Our target was a Roadblock/LAMTOR2 domain-containing protein from Gammaproteobacteria. Its site combined largely nonpolar strands, an adjacent helix, and loops bearing acidic side chains.

The target sequence: MGSTAGSVNAAAAITSDGMIIASVLQDGVDADRFAAMSASLLALAEREINEIQRGRLRQLLIEGTEGAVLLVQAGSDAVLAVSAEPNALIGKVFLEARRAAGKLQECLADGE

The starting binder, a nanobody of 118 residues: QVQLQESGGGLVQAGGSLRLSCTTSGFTSPLVAISWFRQAPGEEREFVGRIFVNIGRTRYADSVKGRFTISRDNAKNTFYLQMNSLKTEDTAVYYCAATDLGSLREYWGQGTQVTVSS

The predicted pose of the binder on its target:
């Protein structure tokens, strides 16, 4: 997450099996449902990438008309989700999200 | 200002029990995890266990599995390490560390000494 308030306005850390670890989401967003749906999408995306022999899934971008959500793998056990405004510089969002996912992965690696 | 403070360390006989506390303050974003580490003199810091704060899921190093339990007091931003069946090998300075969603940094306490006598 970091100090990127201008680029990212919502975030969640999610287990690979779809449980919210921590979140700052907009009012009206059901965090548990968001996490479960995100995990399902990532599982399907992982199967697709494997099917076409492109290695392992790294990230998934979900772009809507009112902004985007980026799901970034943080090791094998967790996912970082970040939300961006419709006019955000998407390249900057990608960079910050990947950096934050790396930090999350480091925090979780001690148990491996 | 983020602060973590361990307490509850002391001297205990082998086979005994001890409960450590980690009190957190100053966090402006949700906590992701609280972890416990320990370090004996001349040794590298060793992972002991972790709790994912929101879901309560825990994970332990093999060396303490079944003997140590991490829990939380929801009302007081305090986390506990319950240590049972203590062995002389558990002698170390015990540290808590916290990670929050906003920074994804590890913040560390000052440590509390645990000494297990035979």

All structures and outcomes here were computed rather than measured, so real binding may differ. Residues are numbered sequentially along each chain, not by an antibody scheme.

At the start, the binder's CDR1 loop lay against target I21 and V24. CDR2 reached target I20, I21 and L108, with salt bridges to D17 and D77, while CDR3 spanned the strands around target A22 and the helix around target K103. Framework residues met the target's tail at D110 and G111. We compared each candidate with the best design up to that point, which we'll call the reference.

## Candidate 1: F52L

Carrying F52L, the binder formed a much stronger predicted interaction than the starting design. In CDR2, phenylalanine had rested against target I21 and L108, whereas leucine only grazed them. Binder R50 also lost its hydrogen bond to the backbone of target C107. Less contact hardly explains a gain, though the rigid ring may have crowded this spot. This became our reference.

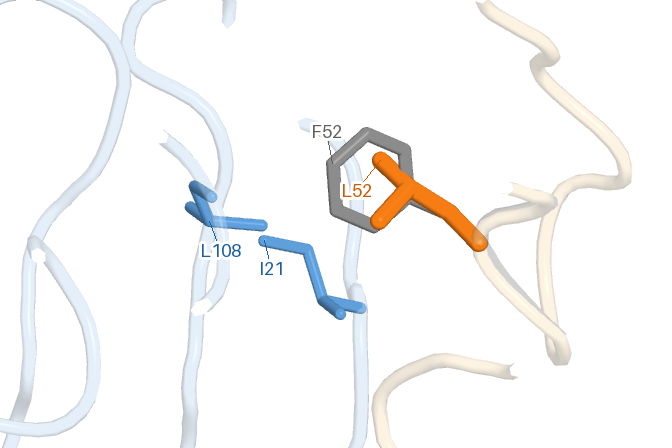
F52L beside target I21 and L108, with the old side chain gray, the new one orange and target residues blue. Dashes in these pictures mark polar contacts in a single prediction; the description keeps to bonds found in a majority of the models.

## Candidate 2: L101F+E106Y

Given L101F+E106Y, both in CDR3, the binder was expected to bind better. Phenylalanine kept leucine's contacts with target A11, A22 and S23 and added A12, A13 and L80. Meanwhile, glutamate had sat near the similarly charged target D110, and tyrosine lay against that aspartate and hydrogen-bonded to it. Broader nonpolar contact, relief of repulsion, or both could have helped. Both mutations were carried forward.

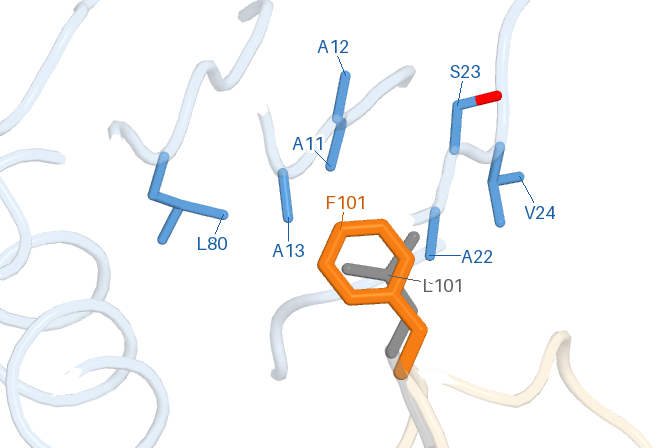
L101F among target A11, A12, A13, A22, S23, V24 and L80.

## Candidate 3: A33L+I34V

The binder bearing A33L+I34V stuck about as well as the reference in the prediction. In CDR1, alanine had just brushed target C107, and leucine reached both C107 and L108. Position 34 made no consistent contact either way. However, binder R50 no longer leaned on target L108, nor binder T99 on target C107, so gains and losses may have cancelled. Neither mutation was kept.

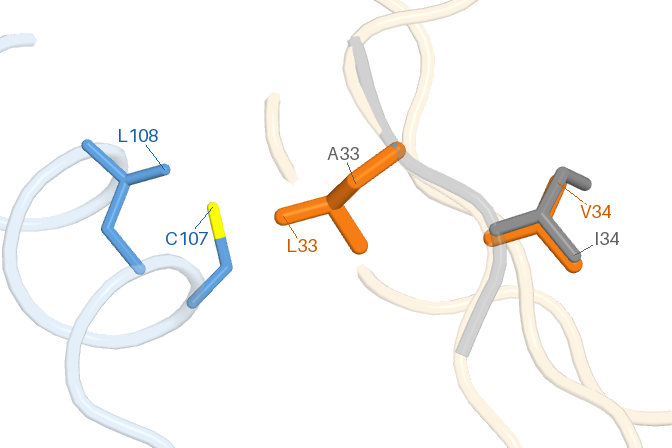
A33L+I34V with target C107 and L108.

## Candidate 4: R50A+F101Y

When we introduced R50A+F101Y, we saw much looser predicted binding. R50, in CDR2, had lain against target L108 and hydrogen-bonded to its backbone, a bond that alanine's side chain cannot make. Tyrosine added a hydroxyl to the ring that had covered the target's nonpolar strands. The variant could not be placed reliably, so its contacts were unknown and either mutation could have been responsible.

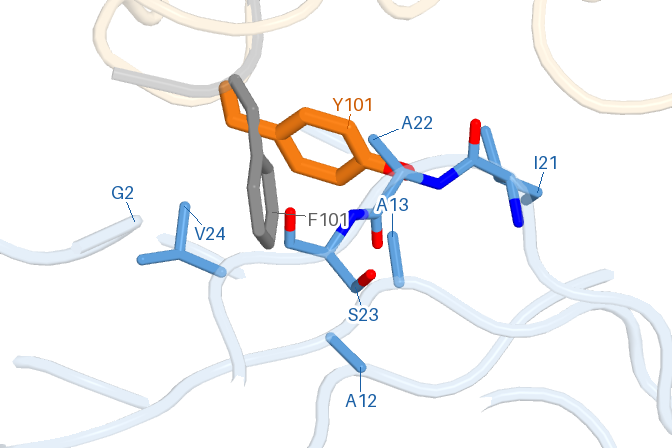
F101Y laid onto the reference pose, near target A12, A13, A22 and V24.

## Candidate 5: L52F

With L52F, the modelled interaction was much weaker than the reference's. Leucine by now sat against target I21, and the restored phenylalanine touched both I21 and L108. So we had the first comparison in reverse: more contact, yet a poorer outcome, which suggested that fit mattered more than bulk in this part of CDR2. Leucine stayed.

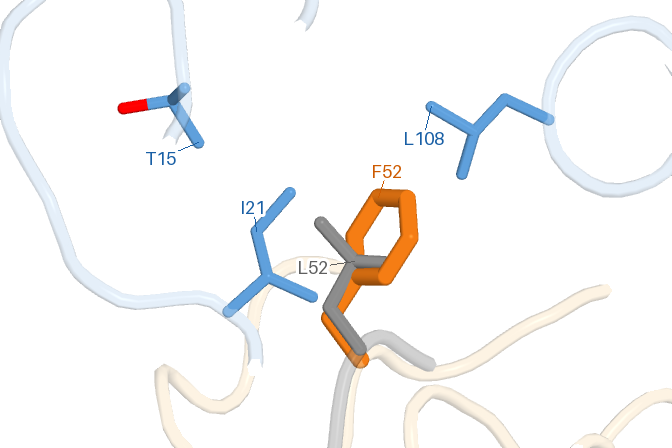
L52F beside target T15, I21 and L108.

## Candidate 6: F101K

Once given F101K, the binder was predicted to bind much worse. Phenylalanine had covered the target's alanine-rich strands and L80, and no dependable arrangement emerged for the lysine variant. Burying a charge means stripping away its water, and this patch probably offered little in return. We kept the reference.

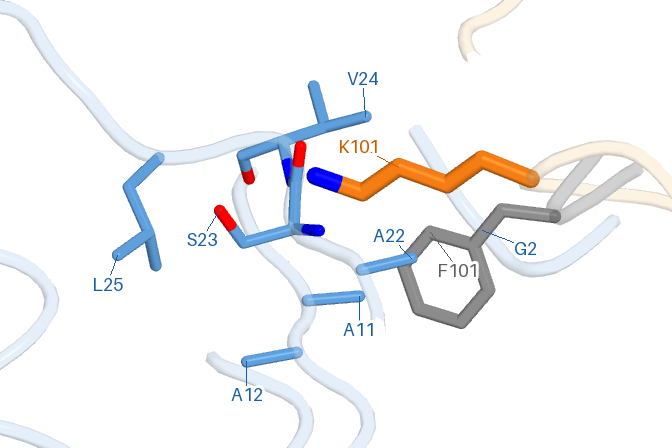
F101K laid onto the reference pose, near target A11, A12, A22 and S23.

## Candidate 7: N54S+F101L

The binder bearing N54S+F101L was computed to stick less well than the reference. In CDR2, serine preserved asparagine's hydrogen bond to the backbone of target I20 and added contact with I21. In CDR3, leucine retained target A11, A12, A22 and S23 but gave up A13 and L80. That smaller footprint was a possible cause, but we could not separate it from the serine's effect. Both mutations were dropped.

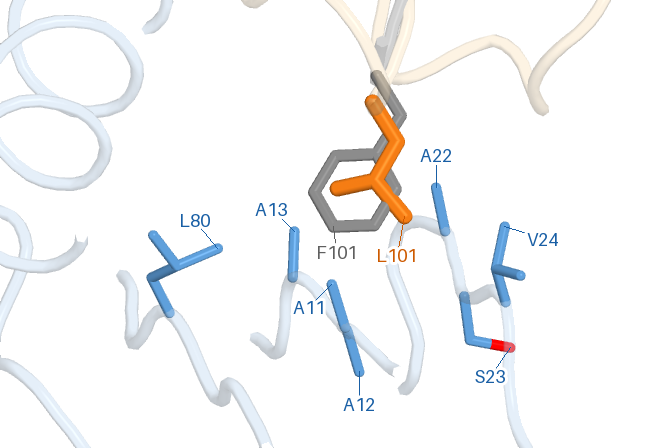
F101L with the target strands, including A13, A22 and L80.

## Candidate 8: N54K+Y106P

On introducing N54K+Y106P, we saw predicted binding hold about steady. Lysine traded the hydrogen bond to the backbone of target I20 for packing against I20 and I21, and proline lost tyrosine's hold on target D110. Elsewhere, binder P30 left target V24, while binder F101 gained V24 and M1, including a backbone hydrogen bond to M1. Those gains may have compensated. The reference stood.

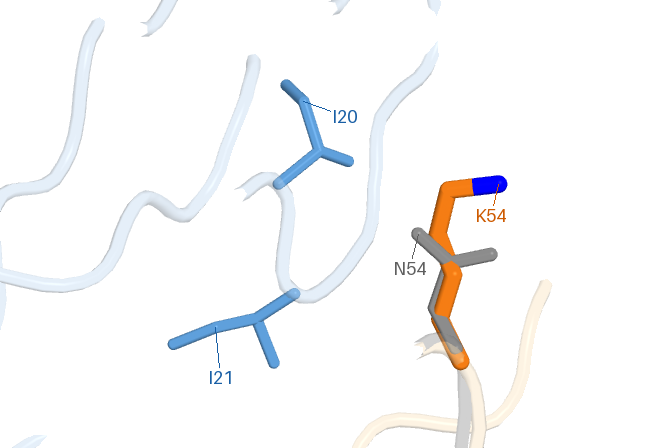
N54K beside target I20 and I21.

## Candidate 9: L52Y

Carrying L52Y, the binder formed a weaker predicted interaction than the reference. Tyrosine rested on target L108, whereas leucine had rested on I21. Binder R50 and R59 gained hydrogen bonds to the backbone of target C107 and G111, respectively, and binder F101 reached target V24, although R59 lost its packing against target E112. Again, an aromatic ring seemed to fit less well, and leucine remained.

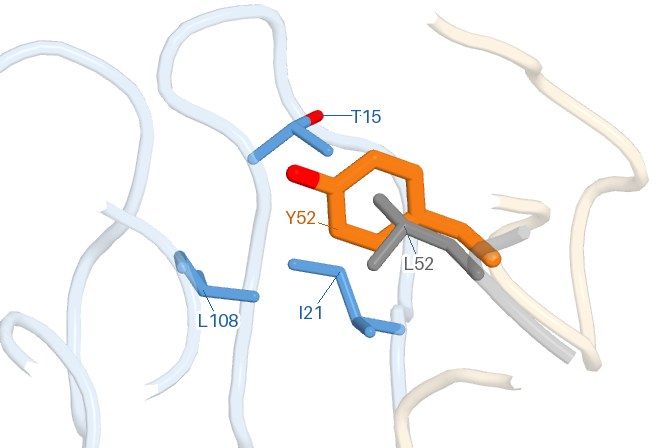
L52Y with target T15, I21 and L108.

## Candidate 10: R50V+I55G

Given R50V+I55G, the binder was expected to bind much worse. Both mutations shortened CDR2 side chains. Valine could not supply arginine's hydrogen bond to the backbone of target L108, and glycine had nothing to replace isoleucine's contact with target M19. Either loss might have mattered, but the variant's placement was too uncertain to show new contacts. We kept neither.

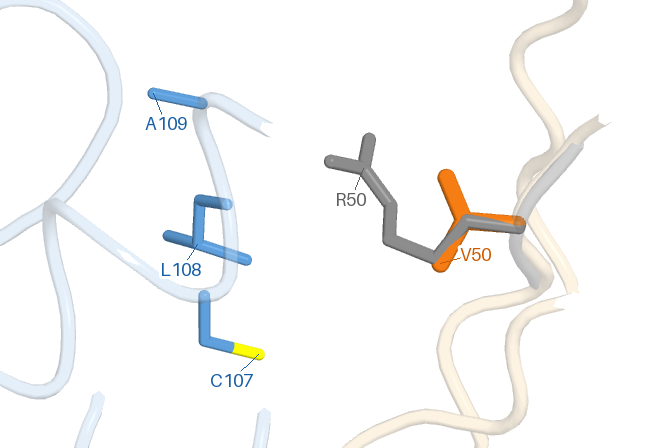
R50V laid onto the reference pose, near target C107, L108 and A109.

## Candidate 11: N54I+F101D

The binder bearing N54I+F101D stuck much worse in the prediction. Isoleucine removed the amide that had bonded to the backbone of target I20, and aspartate put a short, charged group where a ring had covered the target's strands. There was no trustworthy complex to inspect. After F101K, we could suspect the charge, without clearing N54I. The reference was unchanged.

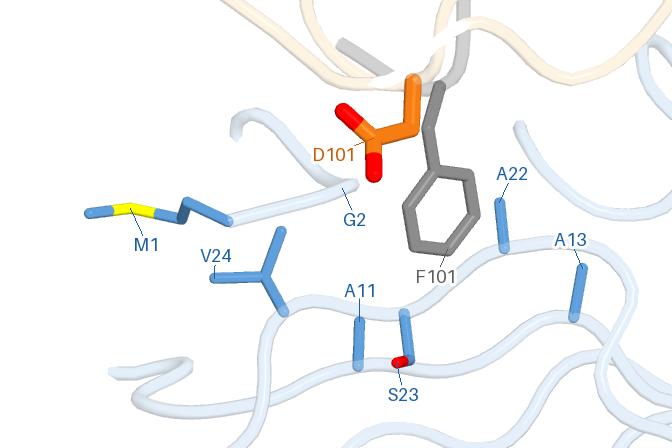
F101D laid onto the reference pose, near target A11, A13, A22 and V24.

## Candidate 12: A33L+T99V

When we introduced A33L+T99V, we saw tighter predicted binding. Leucine in CDR1 settled against target C107, which alanine had only skimmed. Valine in CDR3 kept threonine's contact with that cysteine while swapping a hydroxyl for a methyl. Binder I55 gained target I20 and I21, although binder R50 and Y106 lost packing against target L108 and D110, respectively.

A more nonpolar surround plausibly suited the cysteine. A33L had brought no gain alongside I34V, but T99V was never tried alone, so the credit went to the pair. Both entered the reference.

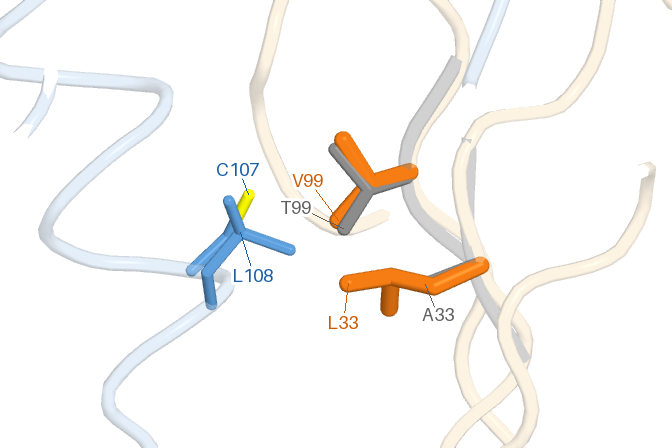
A33L+T99V beside target C107 and L108.

## Candidate 13: R59E+S103F

With R59E+S103F, the computed interaction was weaker than the new reference's. R59, in CDR2, had hydrogen-bonded to the backbone of target L108 and D110 and formed a salt bridge with E112. Glutamate merely brushed target G111 and E112. In CDR3, position 103 scarcely reached target K103 with either side chain, and binder F101 gained target M1. An acid facing the acidic tail seemed the likelier problem. Neither mutation was retained.

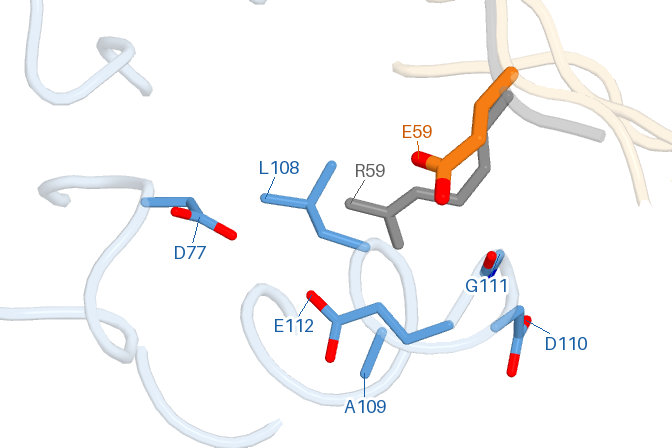
R59E with target D77 and the stretch from L108 to E112.

## Candidate 14: G102L+L104E

Given G102L+L104E in CDR3, the binder was predicted to bind worse. Leucine made fuller contact with target M1 than glycine had. Glutamate kept the contacts with target A100 and K103 and added a salt bridge to target R99, while binder F101 lost target A13. Perhaps partly burying a charge, or losing glycine's flexibility, outweighed the new contacts. We stayed with the reference.

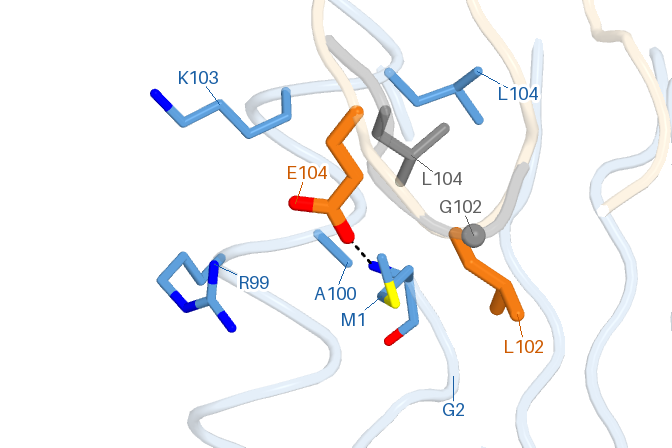
G102L+L104E near target M1, R99, A100 and K103.

## Candidate 15: R50M+V99Q

The binder bearing R50M+V99Q was modelled as sticking much worse, and it sat differently on the target. Methionine touched target C107 in place of arginine's hydrogen bond to the backbone of L108. Glutamine met target A100 and K103, whereas valine had met C107. Losing the bond or adding polarity beside the cysteine could have prompted the shift. Both were discarded.

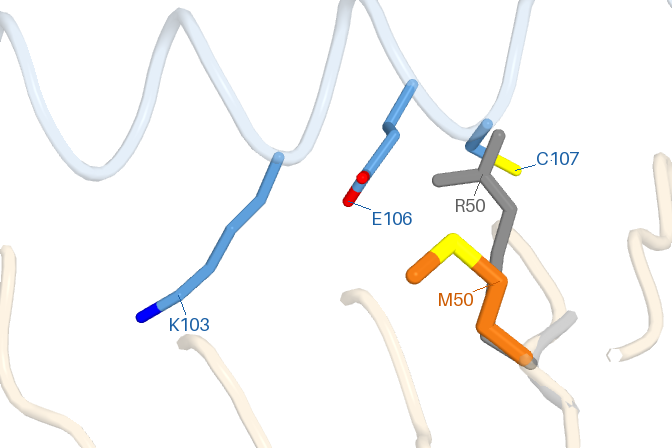
R50M near target K103, E106 and C107, with the old binder laid onto the new pose.

## Candidate 16: R59K+F101Y

On introducing R59K+F101Y, we saw much looser predicted binding. Lysine kept the salt bridge to target E112 but lost arginine's hydrogen bonds to the backbone of L108 and D110. Tyrosine bonded to the backbone of target A12 while losing A13 and S23, and binder I55 let go of target I20 and I21. Charge alone may not have replaced arginine's branched head, or the hydroxyl may have displaced the ring. The reference held.

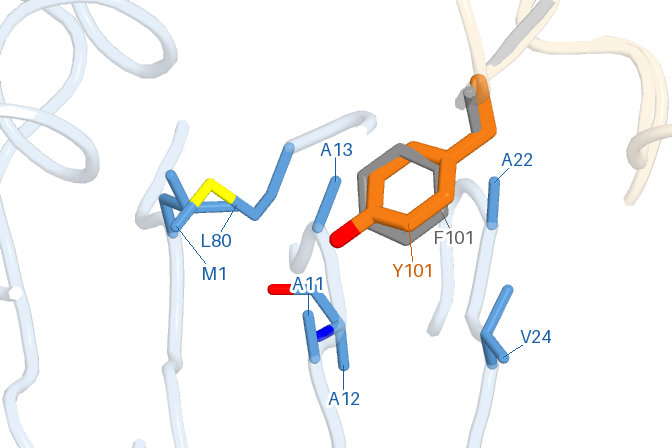
F101Y among target A11, A12, A13, A22, V24 and L80.

## Candidate 17: F101L

Carrying F101L alone, the binder formed a predicted interaction that roughly matched the reference's. Leucine kept target A11, A22 and S23 but lost A12, A13, V24 and L80, and binder I55 lost target I20 and I21. Apparently a smaller hydrophobic side chain sufficed in this background, which cautioned us against attributing candidates 2 and 7 to position 101 alone. Phenylalanine stayed.

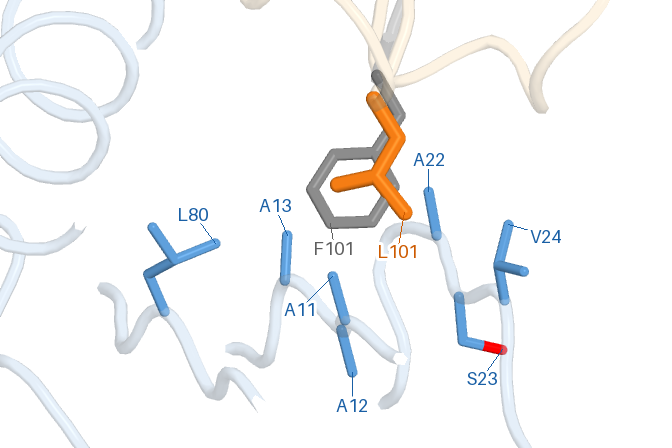
F101L facing target A11 to A13, A22 to V24, and L80.

## Candidate 18: V99L+F101Y

Given V99L+F101Y, the binder was expected to bind much worse. Valine had sat against target C107 and phenylalanine against the strands, but their larger replacements could not be located with confidence. Every candidate containing F101Y had now fared much worse. That cast suspicion on the hydroxyl, although another mutation had always accompanied it. Neither change was kept.

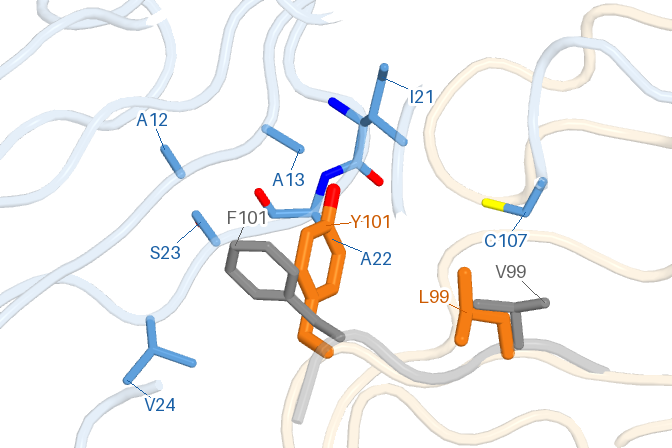
V99L+F101Y laid onto the reference pose, near target A13, I21, A22 and C107.

## Candidate 19: F101G

The binder bearing F101G stuck much worse than the reference in the prediction. Glycine maintained none of the ring's contacts with the target strands. Binder I55 also lost target I20 and I21, and binder R59 lost its bond to the backbone of target D110. Since leucine had been tolerated, the likely cause was an uncovered nonpolar patch, perhaps with a floppier CDR3. The mutation was dropped.

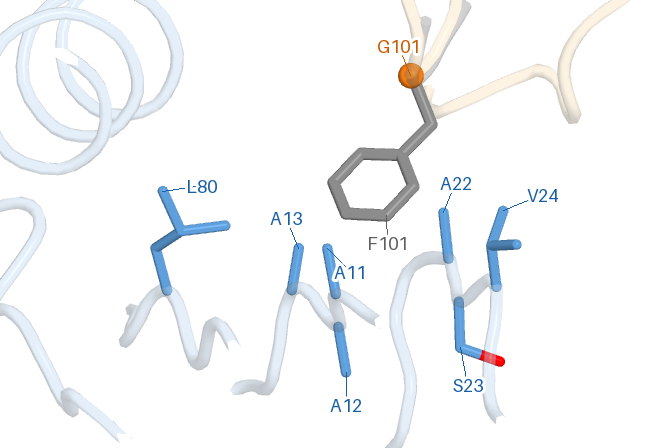
F101G with target A11, A12, A13, A22, S23, V24 and L80.

## The resulting design

The best design overall was candidate 12, carrying A33L+F52L+T99V+L101F+E106Y. It was predicted to bind much better than the start, with a confidently modelled interface.

Its sequence: QVQLQESGGGLVQAGGSLRLSCTTSGFTSPLVLISWFRQAPGEEREFVGRILVNIGRTRYADSVKGRFTISRDNAKNTFYLQMNSLKTEDTAVYYCAAVDFGSLRYYWGQGTQVTVSS

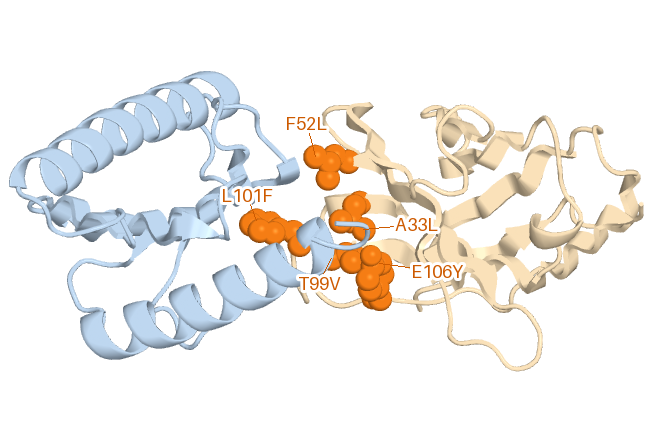
The final complex, with the target pale blue, the binder pale orange and side chains that differ from the start as orange spheres.

So what did this target want from a binder? The predictions favored a substantial hydrophobic side chain at binder position 101, phenylalanine or leucine, over the target's alanine-rich strands. They favored leucine at binder position 52, near target I21, which was the clearest gain from a single mutation, and the nonpolar binder pair L33 and V99 around target C107.

Around that core, the favored design kept binder R50 and R59 bonded to the target backbone at the helix end and tail, with R59 also pairing with target E112. Binder Y106 offered target D110 a hydrogen bond in place of a like charge, though a candidate with proline there held level. Binder I55 and L104 supplied nonpolar contact with target M19 and the helix, respectively. These positions changed only in paired mutations, so their individual roles remained inferences.

The predictions argued against aromatic rings at binder position 52 and against lysine or glycine at 101. Less directly, they disfavored aspartate or tyrosine at 101 and the replacement of R50 or R59. Above all, they favored side chains of suitable size and polarity, since added contact alone did not reliably improve predicted binding.